Nanobody design against a cupin domain-containing protein from Vibrio

A loop arginine stands out in this site on the target, a cupin domain-containing protein from Vibrio. It shares the surface with a loop histidine, a leucine and several glutamates.

Target sequence: MLTDEFLHNLEQADLRESYEGIRYASFDFGGGFTQGYMLFEPQKVLPKFSFHQSISLLILEGHAELTIDQHNHLLRASDLYVIPADKVFSLENVSGKYRLKILLTSEQPIDFGIRWIH

Starting nanobody: QVQLVESGGGLVQAGGSLRLSCAASGFTFGESITWWYRQAPGKEREWVAAITNTDSRTWYADSVKGRFTISRDNAKNTVYLQMNSLKPEDTAVYYCNVNLYNDDGSYDDYWGQGTQVTVSA

Backbone model:
Amino acid sequence: MLTDEFLHNLEQADLRESYEGIRYASFDFGGGFTQGYMLFEPQKVLPKFSFHQSISLLILEGHAELTIDQHNHLLRASDLYVIPADKVFSLENVSGKYRLKILLTSEQPIDFGIRWIH
Amino acid sequence: QVQLVESGGGLVQAGGSLRLSCAASGFTFGESITWWYRQAPGKEREWVAAITNTDSRTWYADSVKGRFTISRDNAKNTVYLQMNSLKPEDTAVYYCNVNLYNDDGSYDDYWGQGTQVTVSA
């Protein structure tokens, strides 16, 4: 059984709802960075957020619109976007049917339960 | 069976226009996202445009923005790509694509056969 603190299965994560139809879990691996896993129900929108440091956003499954600065990016599985520090962004699951699964990586804890700057 | 059939390709002079069609069957069209890709000889397939068949939101690659328009007709289960101001570098086989996720967590990636677009100088 691979239950040590370094092995995680995202499909078995204990997700908490951080916004209507958007669930989140974070994992601090002790390696100087944090991973976050987000799950969006169809057509749900994460409102405008920003972080004080760069964050890596990897689409695991589904289709997302990332809005950052004046640009709208359509993302699909395997797309990786690096959001610069202090940039305001929003994310939408643009599918009418499928869930959106996203892996986030940051040097500091990711906490969507606290309102970020719009 | 999921099927996608592209049509509307052909030979056109630079500056001309073509309208491609992607006729779809075998899945719930109105819940899908249709993608257009193209592949020139000796090059990797590149994304061109996409549309949500649910509500007609659209996205375009920078190389075609302002020249190409993607649209849908859900009554005919068909997506269109209107290509204006064509350039020789638009010469490629154009493919439509859908991604359909199964209940077991797997997904299937469906492609049409492609339609050739050739833009002469």

In the starting model, the binder's W35, Y37, N97, N99 and D109 surrounded target R76, while its R57 and W59 reached target E65. All structures and shifts in binding described here were computed, not measured. Every change was made in the binder and judged against the working design, the best one up to that point.

1. T54N and Y107N greatly improved predicted binding. Y107 had lacked a lasting partner, whereas N107 hydrogen-bonded to the backbone of target G62. Position 54 lost its faint contacts, and binder E31 moved from target K97 to S95, G96 and Y98. Neither change was tested alone, and both entered the working design.

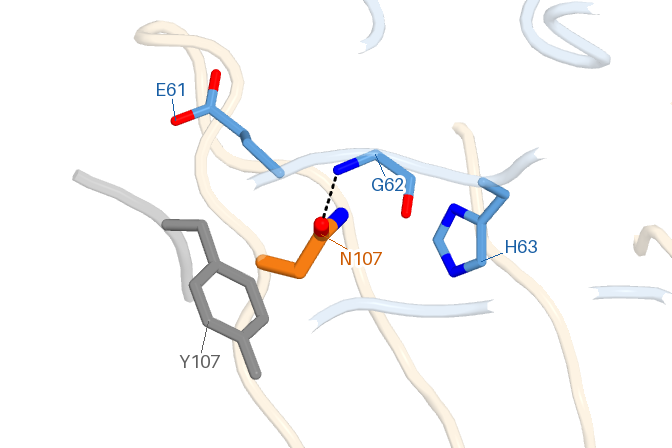
Y107N beside target E61, G62 and H63, with the old side chain gray, the new one orange and target residues blue. The close-ups each come from a single predicted structure, whose polar contacts are dashed; the text follows the consensus of the predictions, so the two can differ.

2. W59Y, N99D and N107Y were favored by the calculation. Y59 kept the hydrogen bond to target E65 and lay along N72, H73 and L74, leaving V94. D99 still bonded to target H63 and added a salt bridge to R76, as a carboxylate can and an amide cannot. The restored Y107 now bonded to the backbone of target G62 and A77, so asparagine was not required there. All three changes were carried forward.

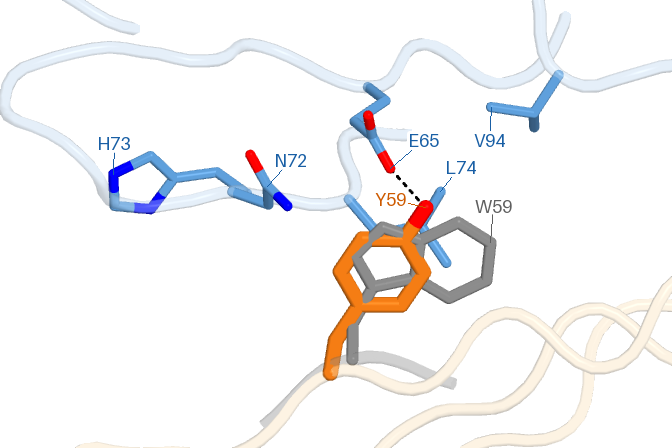
W59Y with target E65, N72, H73, L74 and V94.

3. N97H with N102F was inferior by the score. Histidine preserved the hydrogen bond to target R76, while position 102 lost a glancing contact with target Y98. The cost may have been indirect, since binder Y107 let go of target G62.

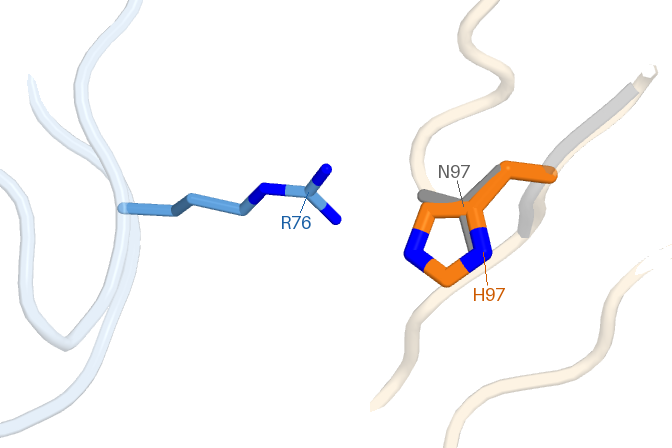
N97H next to target R76.

4. E31W, D99V and Y101V sharply reduced predicted binding. The variant could not be placed reliably, so its contacts are unknown. The old side chains had hydrogen-bonded to target S95, G96 and H63 and paired with R76. Valine offers neither charge nor side-chain hydrogen bonds, which plausibly contributed.

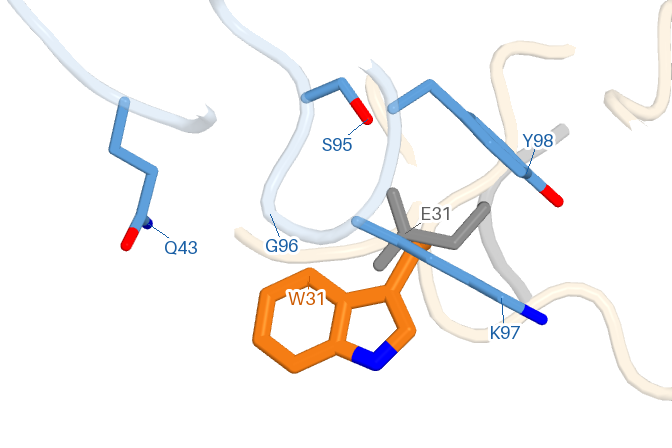
E31W with target Q43 and S95 through Y98.

5. A50L plus Y59L was strongly disfavored by the calculation. No dependable complex emerged. Leucine lacks the hydroxyl that Y59 offered target E65, and enlarging A50, which had only grazed target L74, may have caused crowding.

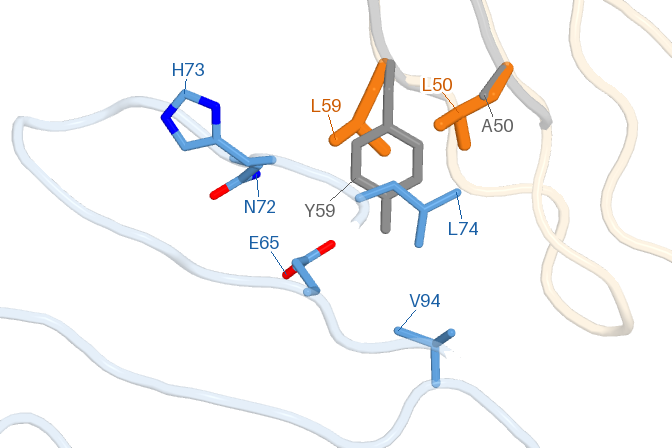
Y59L and A50L laid onto the earlier design's pose, near target E65, L74 and V94.

6. Y59I, Y101W and G105V were expected to hurt greatly. The binding geometry was again uncertain. The tyrosines bonding to target E65 and H63 were removed together with a flexible CDR3 glycine, so the blame cannot be divided.

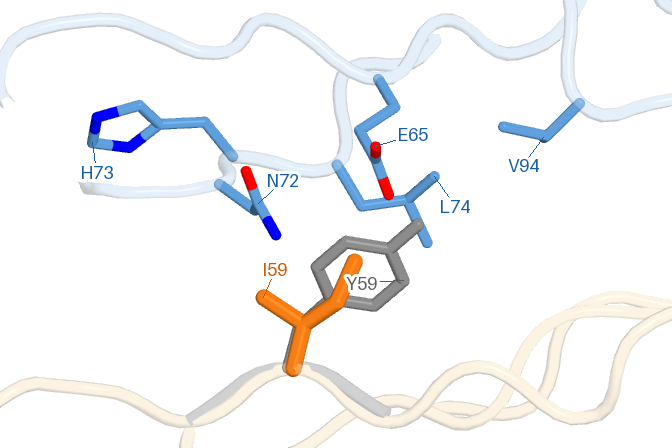
Y59I overlaid on the earlier design's pose, with target E65, N72, H73 and L74.

7. Predicted binding fell with E31Y, D99S and S106D. Y31 rested against target G96 and K97 without the glutamate's hydrogen bonds. S99 hydrogen-bonded to target R76 but gave up the salt bridge and the contact with H63, and D106 found no stable partner. The lost polar interactions are a likely cause.

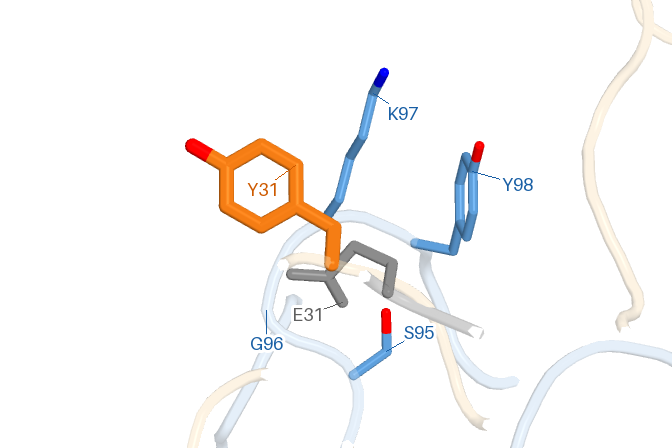
E31Y beside target S95, G96, K97 and Y98.

8. S106H and Y107F left predicted binding about unchanged. Position 106 stayed peripheral. F107 lost the tyrosine's hydrogen bonds but nestled against target E61, G62, H63 and Y98, and binder D109 regained a salt bridge to target R76, perhaps compensating. The working design stayed as it was.

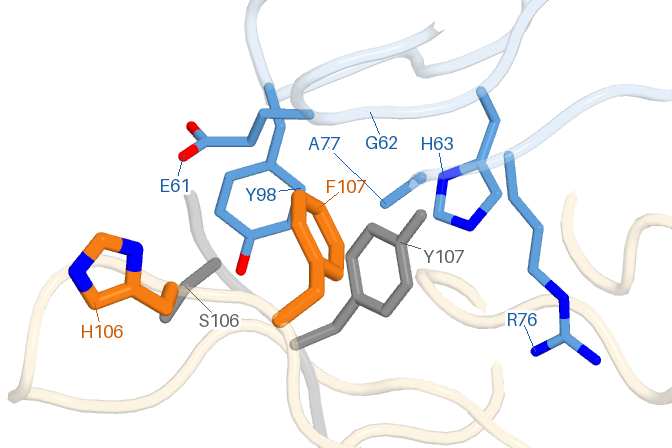
Y107F and S106H near target E61, G62, H63, A77 and Y98.

9. A50M, Y101F and D104S were far inferior by the score. No trustworthy placement was found. Phenylalanine lacks the hydroxyl of Y101, which had hydrogen-bonded to target H63, and methionine added bulk near target L74. Either could have mattered, as could the loss of D104, although it had scarcely reached target E61.

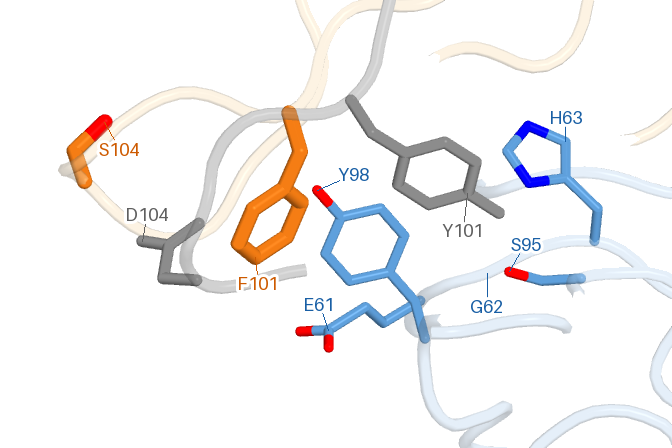
Y101F and D104S with target E61, H63 and Y98.

10. The calculation strongly disfavored W35Y with Y107F. Y35 kept the tryptophan's contacts with target L74 and R76 and added a hydrogen bond to H63, but F107 retained only target A77. Because Y107F was tolerated in step 8, suspicion falls on the smaller ring at 35 or on the combination.

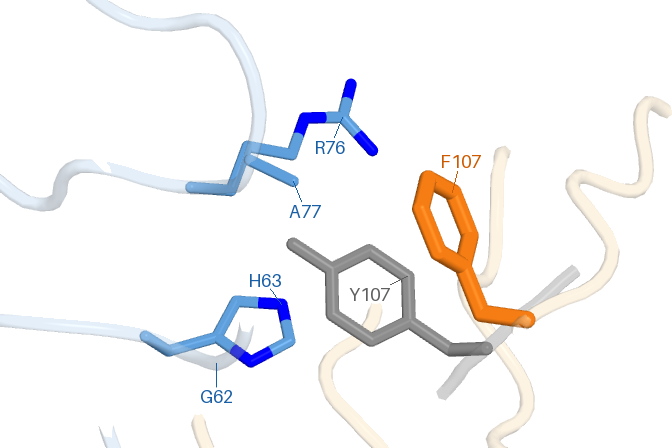
Y107F with target G62, H63, R76 and A77.

11. R57Y and S106G brought a large drop in predicted binding. R57 had formed salt bridges with target E65 and E92 and leaned on V94, whereas Y57 held nothing consistently. Position 106 remained marginal, so removing the positive charge from this acidic patch is the likelier cause.

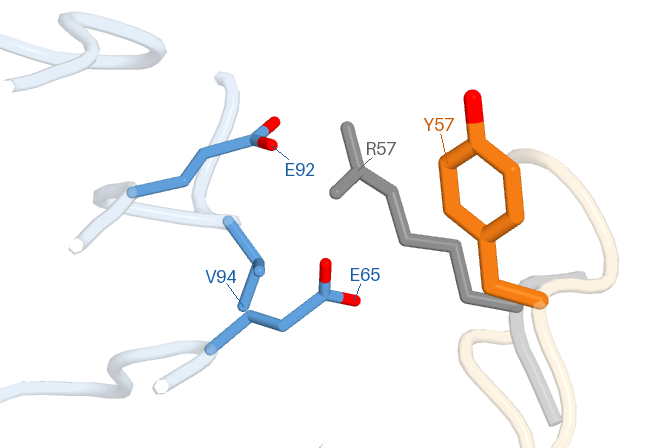
R57Y with target E65, E92 and V94.

12. T52V and Y101L were expected to hurt considerably. V52 sat more closely against target L74 than threonine had, but L101 kept only target Y98, losing both packing and hydrogen bonding to H63. Binder E31 also lost its hydrogen bonds. An aliphatic side chain seems a poor substitute for Y101.

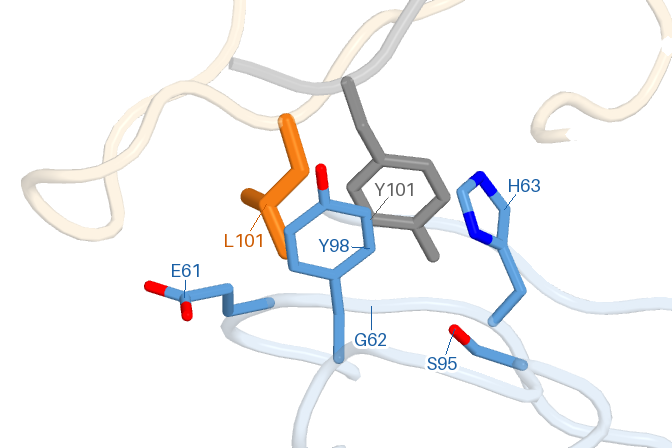
Y101L near target G62, H63 and Y98.

13. F29N with D109E was superior by the score. Position 29 had no persistent contact before or after. D109 was disengaged in the working design, while E109 formed a salt bridge with target R76, probably helped by its extra methylene. Both changes were kept, though their separate effects are unknown.

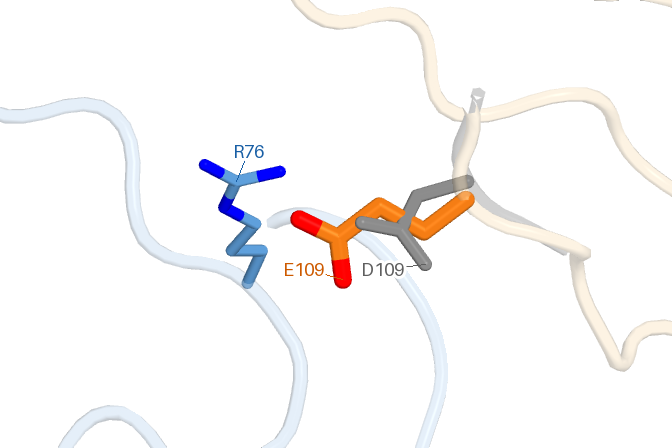
D109E next to target R76.

14. Y59L, Y107K and E109R greatly reduced predicted binding. L59 lost the hydrogen bond to target E65 and the contacts with N72 and H73. K107 gave up the backbone bonds to target G62 and A77. R109 put a positive charge beside target R76, presumably turning attraction into repulsion.

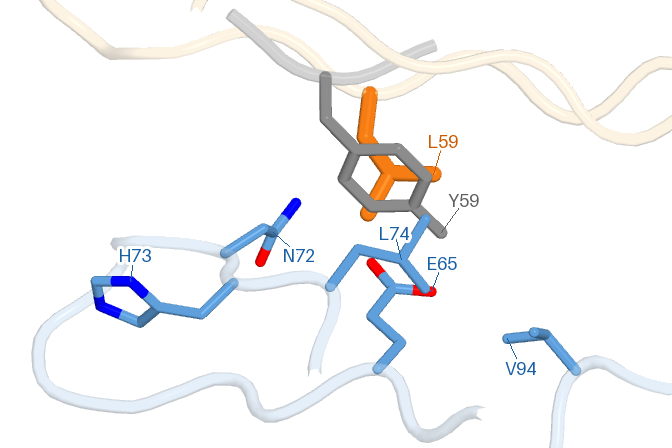
Y59L with target E65, N72, H73 and L74.

15. W35S and G105R were heavily disfavored by the calculation. The small serine no longer covered target L74 and R76. G105 had only brushed target E61 and Y98, and its replacement came close to the like-charged target R99. Lost packing and repulsion may both have contributed.

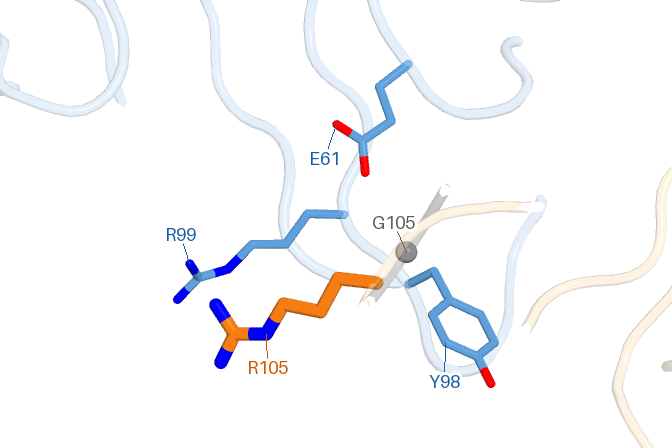
G105R with target E61, Y98 and R99.

16. D103N plus G105H was much inferior by the score. Both positions had at most fleeting contact with the target before and after, so their contacts do not explain the result. Elsewhere, binder E31 lost target S95, and binder R57 lost target V94.

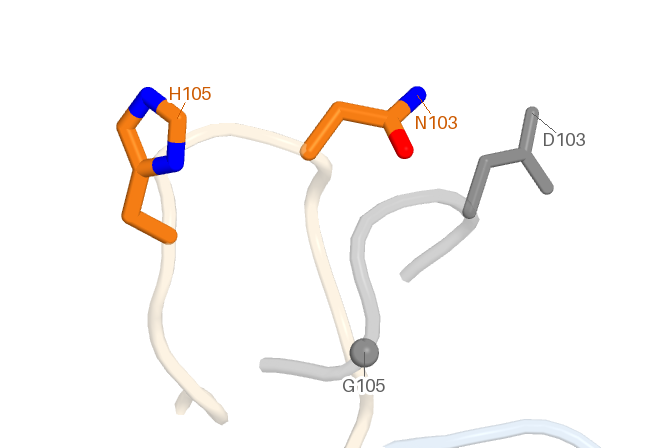
G105H and D103N, with the old binder laid onto the new pose.

17. With A50S, R57K and G105H, predicted binding fell steeply. K57 kept the salt bridges to target E65 and E92 but lost V94, and binder E31 slipped from target S95 and G96. Positions 50 and 105 remained marginal. G105H also appeared in step 16, so lysine cannot be singled out.

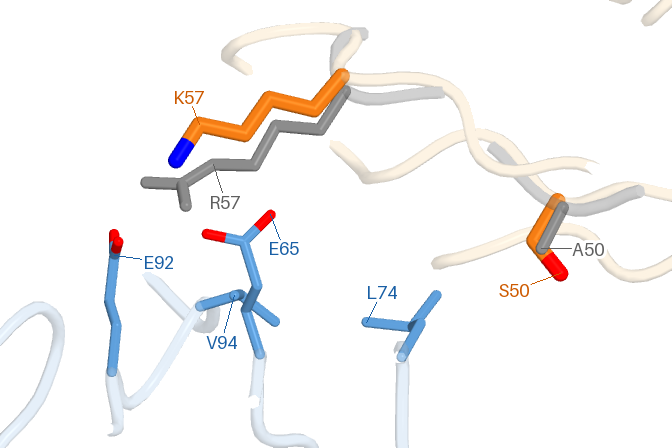
R57K and A50S with target E65, L74, E92 and V94.

The best design overall came from step 13 and was far superior to the start by the score. It carried F29N, T54N, W59Y, N99D and D109E.

Final sequence: QVQLVESGGGLVQAGGSLRLSCAASGFTNGESITWWYRQAPGKEREWVAAITNNDSRTYYADSVKGRFTISRDNAKNTVYLQMNSLKPEDTAVYYCNVDLYNDDGSYDEYWGQGTQVTVSA

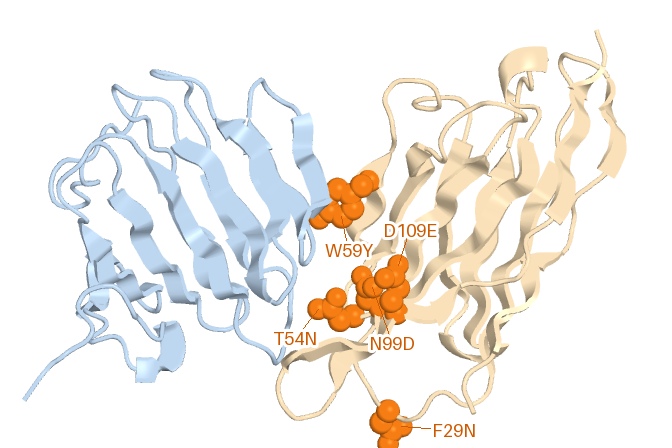
The final complex, with the target pale blue, the binder pale orange and side chains that differ from the start as orange spheres.

The predictions favor a binder that surrounds target R76 with acids at 99 and 109, hydrogen-bonding groups at 37 and 97, and tryptophan at 35. For target E65 and its neighbors, they favor arginine at binder position 57 and tyrosine at 59. Around target G62 and H63, the binder's Y101 and Y107 combine ring packing with hydrogen bonds, although phenylalanine at 107 was tolerated in one setting. Binder E31 supplies hydrogen bonds to the target loop at S95 and G96.

Because changes came in groups, what to avoid is an inference. The calculations disfavored designs with aliphatic residues at binder positions 59 or 101, bulk at 50, aromatics at 31, smaller residues at 35, neutral residues at 57 or 99, a positive charge at 109, or any tested replacement of G105.